# Mutations in a nanobody designed against LAMTOR5

The target was Ragulator complex protein LAMTOR5: MEAALEQHLEDTMKNPSIVGVLCTDSQGLNLGCCGSLSDKHAGVISILPQYAAKLTTDPTDVPVVCLESDNGTVMIQKHDHLTVAVHKVTS

The starting nanobody, numbered sequentially along its chain, was: QVQLQESGGGLVQPGGSLRLSCAASGGTSSLLVMSWVRQAPGEGREWVSSIILGNGNTFYADSVKGRFTIARDNVKNTLYLLMDSLKSDDTAVYYCAKSRFINPDEGPAHWGQGTQVTVSS

The predicted pose of the binder on its target:
């Protein structure tokens, strides 16, 4: 698992606009991370889309949480039992 | 087994320039970031600069922005730090690191032995 996940994270980091990635389970366990995102972010990243989902009434509506700042955008989305965060920068 | 060896340090006058090199060998691990970190006598380590190997994005501490440039030669597997407009505050041992993180102190990392940079008039 970790070796395959690490390869996927490495491949994602080849994108010129991506500077950080993190994958966590529904309980906040860090499954893998690189770049600007580290273990200390896993708990918060796992929780944010769970709370955001309370703003929707459609169970098929899976929200994407976007945190925009001067340091770029962190996009967080839950897929089944996994939550994935990607930190993008733009010029 | 990632092995890192720094070179290029020395004594320079304020306003001078140096180029540090870090030769990397071994390991094709998931460690995607190479970094420079410095340590002055009696102080903790201070992160200086990083480059993400897969896409070339670079990062700098505020204290060195505009003066230092990080670069990598993918063919030679060598990391460089071009230091311009050096100040006495830049005096430190400079370490090369390879890790998963922009700041290598946030997790497991491979470290070199360091190269001394002294800025003195």
């Amino acid at each position: 698992m970790e070796a395959a996940l690490e390869q996927h994270l490495e491949d994602t980091m080849k994108n010129p606009s991506i500077v950080g990635v993190l994958c966590t389970d529904s309980q906040g366990l860090n499954l893998g991370c690189c770049g600007s995102l580290s273990d200390k972010h896993a708990g918060v990243i796992s929780i944010l889309p769970q709370y955001a989902a309370k703003l929707t009434t459609d169970p098929t509506d899976v929200p994407v949480v976007c945190l925009e700042s001067d340091n770029g955008t962190v996009m967080i989305q839950k897929h089944d039992h996994l939550t994935v965060a990607v930190h993008k920068v733009t010029s | 087994q990632v092995q890192l060896q720094e070179s290029g340090g020395g004594l320079v006058q304020p306003g001078g320039s140096l180029r540090l090199s870090c030769a990397a060998s071994g390991g094709t691990s998931s460690l995607l970031v190479m970094s420079w970190v410095r340590q002055a006598p009696g102080e903790g380590r201070e992160w200086v600069s990083s480059i993400i190997l897969g896409n070339g994005n670079t990062f700098y501490a505020d204290s060195v922005k505009g003066r230092f440039t990080i670069a990598r030669d993918n063919v030679k597997n060598t990391l460089y730090l071009l230091m311009d407009s050096l100040k006495s505050d830049d005096t430190a041992v400079y370490y090369c690191a390879k890790s998963r993180f922009i700041n290598p102190d946030e997790g497991p990392a491979h470290w070199g032995q360091g190269t001394q940079v002294t800025v003195s008039s």

All structures and changes in binding were computed predictions, not laboratory measurements.

## The CDR loops and the target surface

The first mutant, G to K at position 54 with N to L at position 57, ranked far worse than the starting design. In the original CDR2, G54 had grazed target K14, while N57 had hydrogen-bonded to the backbone of target P16 and touched V19. The mutant could not be placed reliably, so repulsion between the two lysines remained only a possibility.

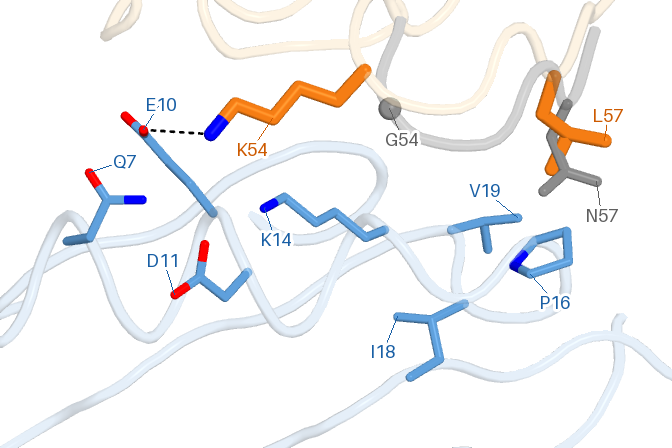
G to K at position 54 and N to L at position 57 near target K14, P16 and V19, with old side chains gray, new ones orange and target residues blue. The close-ups each come from a single predicted structure, whose polar contacts are dashed; the text counts only contacts that most of the models share.

Combining L to F at position 31 in CDR1 with N to D at position 103 in CDR3 was expected to reduce affinity. Neither original residue had a steady target contact, and the mutant's placement was uncertain, so contacts did not explain the loss.

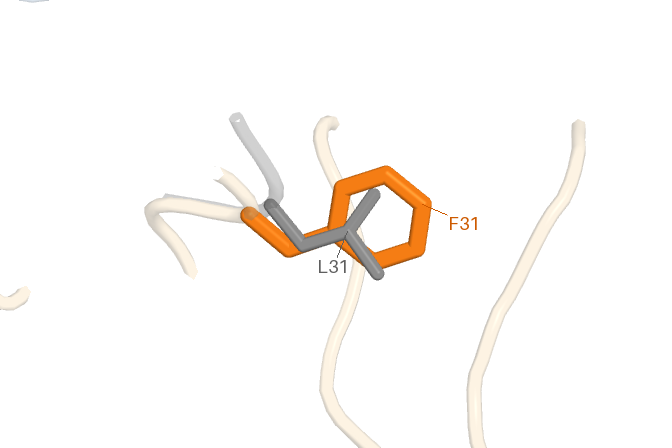
L to F at position 31, with no target residue near enough to draw.

With G to W at position 54 and E to K at position 106, the nanobody was predicted to bind far worse. E106 in CDR3 had formed a hydrogen bond with target S38 and a salt bridge with target K40. No dependable complex emerged. Charge reversal may have repelled K40, and tryptophan may have crowded the area around target K14.

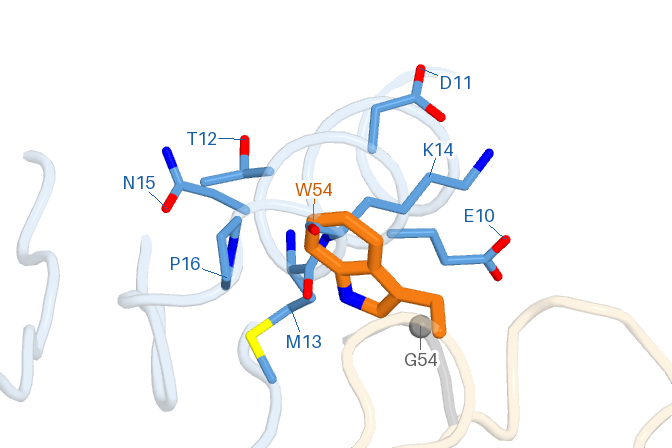
G to W at position 54, overlaid on the earlier pose near target M13 and K14.

G to S at position 54 together with R to L at position 100 also ranked far worse. R100 in CDR3 had paired with target E6, touched C34 and made a backbone hydrogen bond to G35. Leucine cannot form that salt bridge, but without a reliable pose or separate mutants, neither mutation could be singled out.

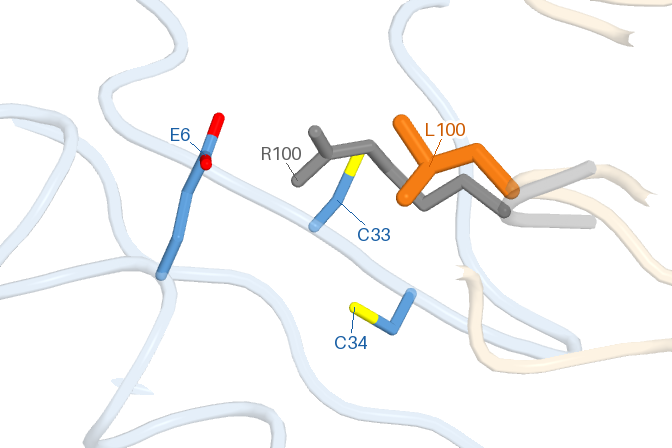
R to L at position 100, overlaid on the earlier pose near target E6, C33 and C34.

A mutant carrying N to S at position 55 and I to W at position 102 was far less likely to bind, by the model. Binder N55 had hydrogen-bonded to the target backbone at M13, N15 and I18, while binder I102 had lain against target G35 and S36, sharing a backbone hydrogen bond with G35. The new arrangement was unresolved; serine may have been too short, or tryptophan too bulky.

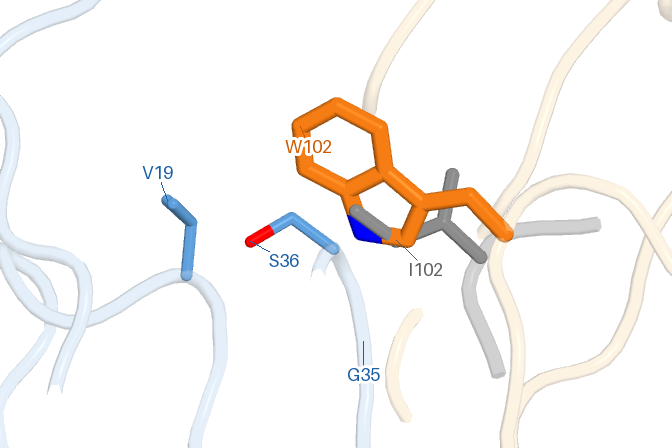
I to W at position 102 near target V19, G35 and S36.

N to K at position 55 with N to V at position 57 was expected to reduce affinity sharply. Both amides facing the target backbone were removed, and no trustworthy pose remained. An amide can donate and accept hydrogen bonds, a combination neither replacement side chain offers. The starting design remained the current lead.

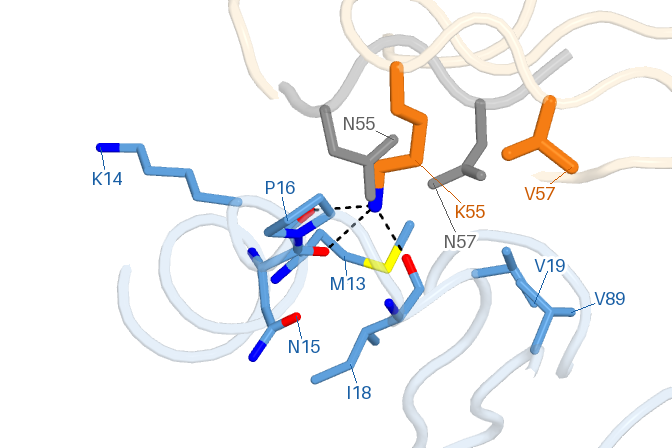
N to K at position 55 and N to V at position 57 near target M13, N15, P16 and I18.

## Position 106 and the contacts around target V19

On its own, E to D at position 106 was expected to enhance affinity. The shorter acid kept the salt bridge to target K40 and touched S38 without the former hydrogen bond. Binder R100 switched its salt bridge from target E6 to E10, and binder F101 gained contact with target C34, suggesting that CDR3 had resettled. This mutant became the current lead.

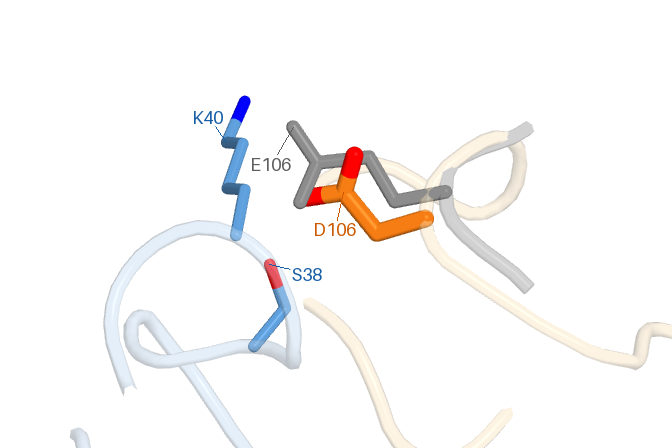
E to D at position 106 beside target S38 and K40.

Pairing S to Y at position 30 with F to A at position 59 gave a mutant that ranked far worse than the current lead. Binder S30 had only brushed target E10, whereas binder F59 had rested against target V19. Lost hydrophobic contact or added bulk in CDR1 could have been responsible, but the complex was too uncertain to tell.

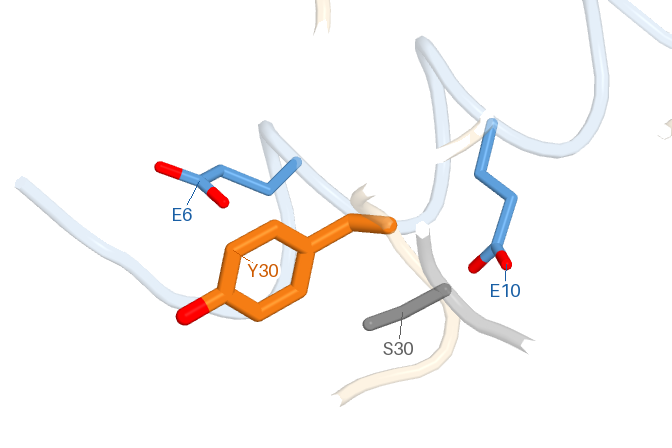
S to Y at position 30 near target E6 and E10.

The mutant with I to Y at position 52 and D to S at position 106 was predicted to bind much worse. I52 in CDR2 had sat against the hydrophobic target residues M13 and V19. Tyrosine may have fitted poorly there, and serine removed the charge that paired with target K40. The new contacts could not be established.

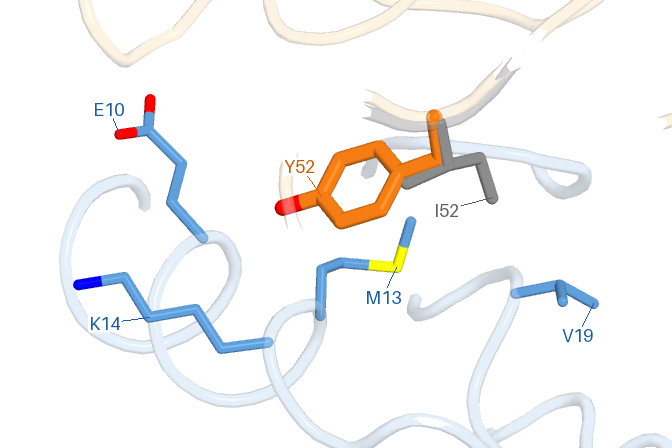
I to Y at position 52, overlaid on the earlier pose near target M13 and V19.

N to Y at position 55 plus D to Y at position 106 made binding far less likely, by the model. The mutant lacked both the amide that gripped the target backbone and the acid facing target K40. Either loss could have explained why it found no convincing placement.

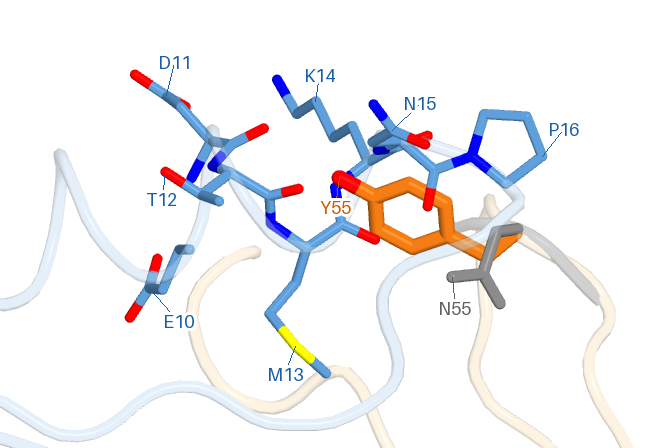
N to Y at position 55, overlaid on the earlier pose near target M13, K14, N15 and P16.

Tested alone, D to S at position 106 ranked worse. Serine lost the salt bridge to target K40 and scarcely reached S38, while binder R100 and F101 both lost contact with target C34. This supported a role for the negative charge and suggested that tyrosine at position 52 had added to the larger drop seen earlier. D106 was retained.

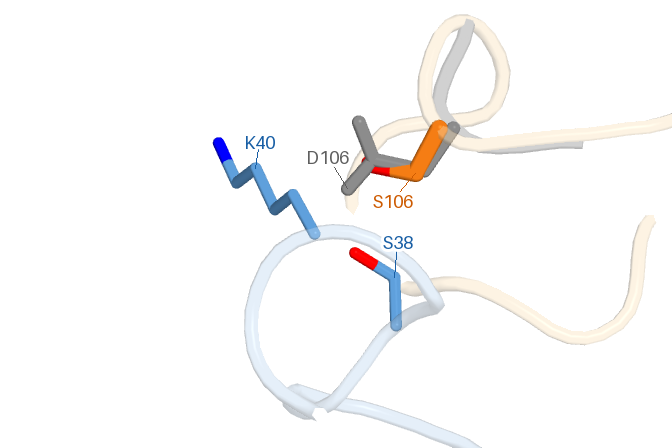
D to S at position 106 beside target S38 and K40.

## The target helix and the loop around P16

G to A at position 54 with N to V at position 57 was predicted to improve binding. A54 met target M13, while V57 touched target P16 but gave up the backbone hydrogen bond and the V19 contact. In CDR1, S29 gained a hydrogen bond to target E6, and L31 gained contacts with target E6 and L9. Binder L32 lost contact with target E10 and C34, and binder R100 lost its bridge to E10.

Both mutations entered the current lead, although their contributions were not separated. Alanine may have supplied a small nonpolar surface that lysine, tryptophan and serine could not. The tolerance of valine here also pointed to lysine at position 55 as the likelier problem in their earlier pairing.

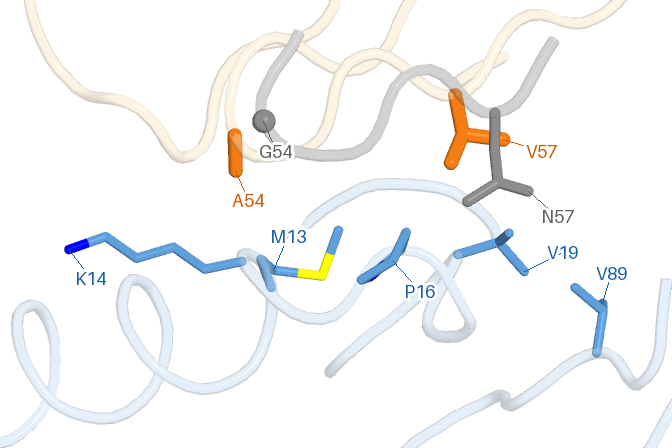
G to A at position 54 and N to V at position 57 near target M13, K14, P16 and V19.

L to I at position 31 combined with R to L at position 100 ranked far worse. Binder L31 had spanned target E6, L9, E10, M13 and C34, whereas the differently branched isoleucine reached only E6 and E10. Binder L100 kept the backbone hydrogen bond to target G35 but lost arginine's salt bridge, by then back with target E6, and its hydrogen bond to the C33 backbone. Both sets of losses plausibly contributed.

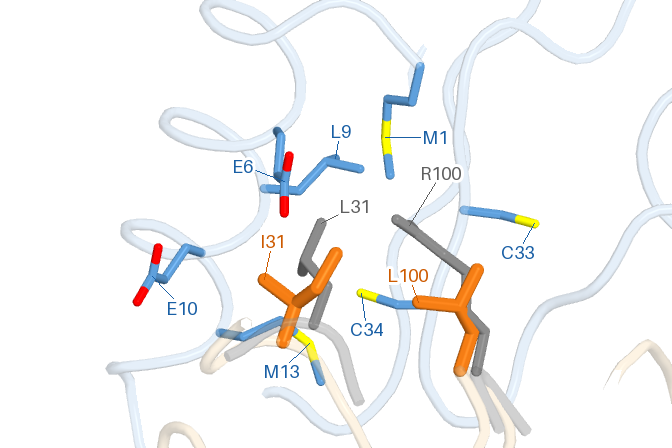
L to I at position 31 and R to L at position 100 near target E6, L9, M13 and C33.

L to Y at position 32 with V to R at position 57 was expected to enhance affinity. Binder Y32, like the leucine, only skimmed target C34. Binder R57 restored the hydrogen bond to the target P16 backbone and the contact with V19, as suits a long side chain with a polar tip. Binder S30 also engaged target E10 and binder A54 reached target K14, although R100 lost its hydrogen bond to target C33. The contacts pointed toward arginine without isolating its effect, and both mutations were carried forward.

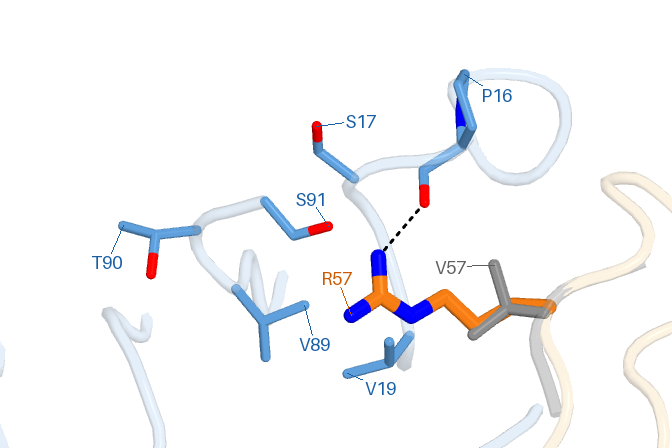
V to R at position 57 near target P16, S17 and V19.

## The surface around target E6, E10 and C33

R to S at position 100 with F to L at position 101 left the nanobody far less likely to bind, by the model. In the current lead, R100 had engaged target E6, C33 and G35, and F101 had leaned on target S38. The mutant had no reliable pose. Every replacement of R100 had accompanied a large drop, suggesting that arginine mattered, though it was never mutated alone.

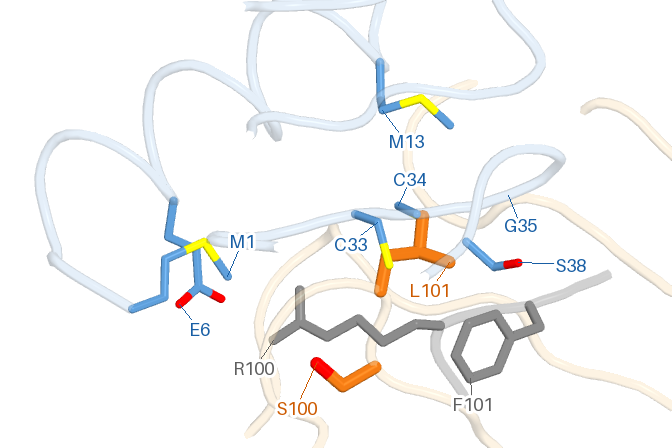
R to S at position 100 and F to L at position 101, overlaid on the earlier pose near target E6, C33 and S38.

A mutant bearing S to D at position 29 and I to M at position 52 was predicted to bind worse. Binder M52 kept the contacts with target M13 and V19, but D29 replaced a hydrogen bond to target E6 with a negative charge near E6 and E10. Binder S30 lost contacts with target E10, as did binder A54 with target K14. Charge repulsion seemed the likelier cause.

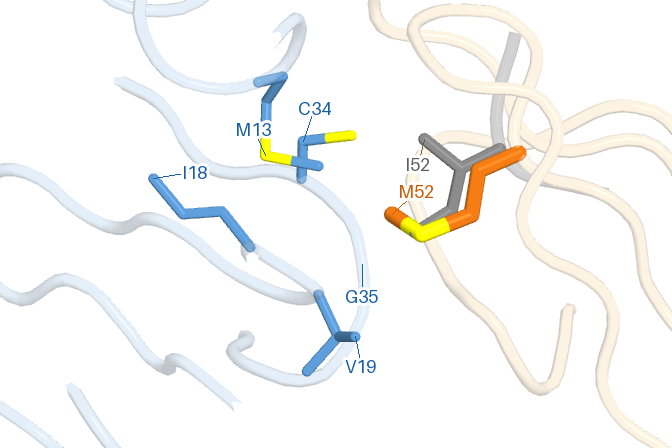
I to M at position 52 near target M13 and V19.

S to K at position 30 ranked about the same as the current lead. Lysine touched target E10 without forming a salt bridge, and serine's hydrogen bonds disappeared, as did the contacts of binder L31 with target M13 and binder A54 with target K14. The contacts did not explain why these losses cost so little. S30 was kept.

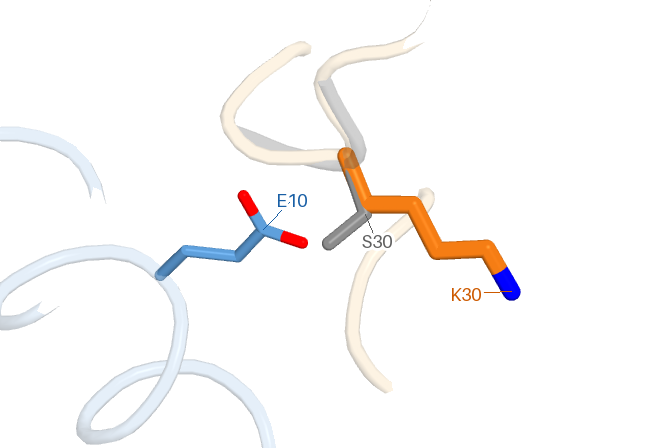
S to K at position 30 beside target E10.

## The interface as a whole

The best design carried Y32, A54, R57 and D106 and ranked far better than the start, with a confidently predicted interface. Its sequence was: QVQLQESGGGLVQPGGSLRLSCAASGGTSSLYVMSWVRQAPGEGREWVSSIILANGRTFYADSVKGRFTIARDNVKNTLYLLMDSLKSDDTAVYYCAKSRFINPDDGPAHWGQGTQVTVSS

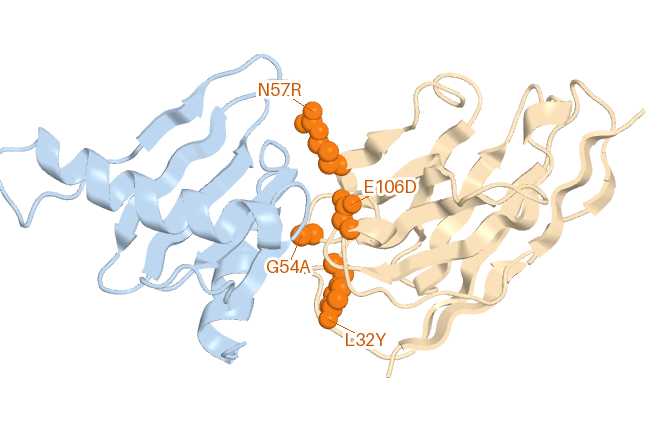
The final complex, with the target pale blue, the binder pale orange and side chains that differ from the start as orange spheres.

In CDR1, the predictions favored L31 against the target helix and serines at positions 29 and 30 hydrogen-bonding to target E6 and E10, although position 30 also tolerated lysine. In CDR2, they favored hydrophobic I52 and F59 on the patch formed by target M13 and V19, a small nonpolar A54, and N55 and R57 as hydrogen-bond partners for the target backbone. In CDR3, they favored a positive R100 facing target E6, F101 against target S38, and backbone pairing of R100 and I102 with target G35. Aspartate ranked best at position 106, although its bridge to target K40 was not among the final contacts.

The predictions argued against removing the acid at position 106. Less directly, because these mutations came in pairs, they disfavored replacing N55 or R100, reshaping L31, shrinking F59, adding large side chains at positions 54 or 102 or an aromatic ring at position 52, and placing a negative charge beside target E6 and E10.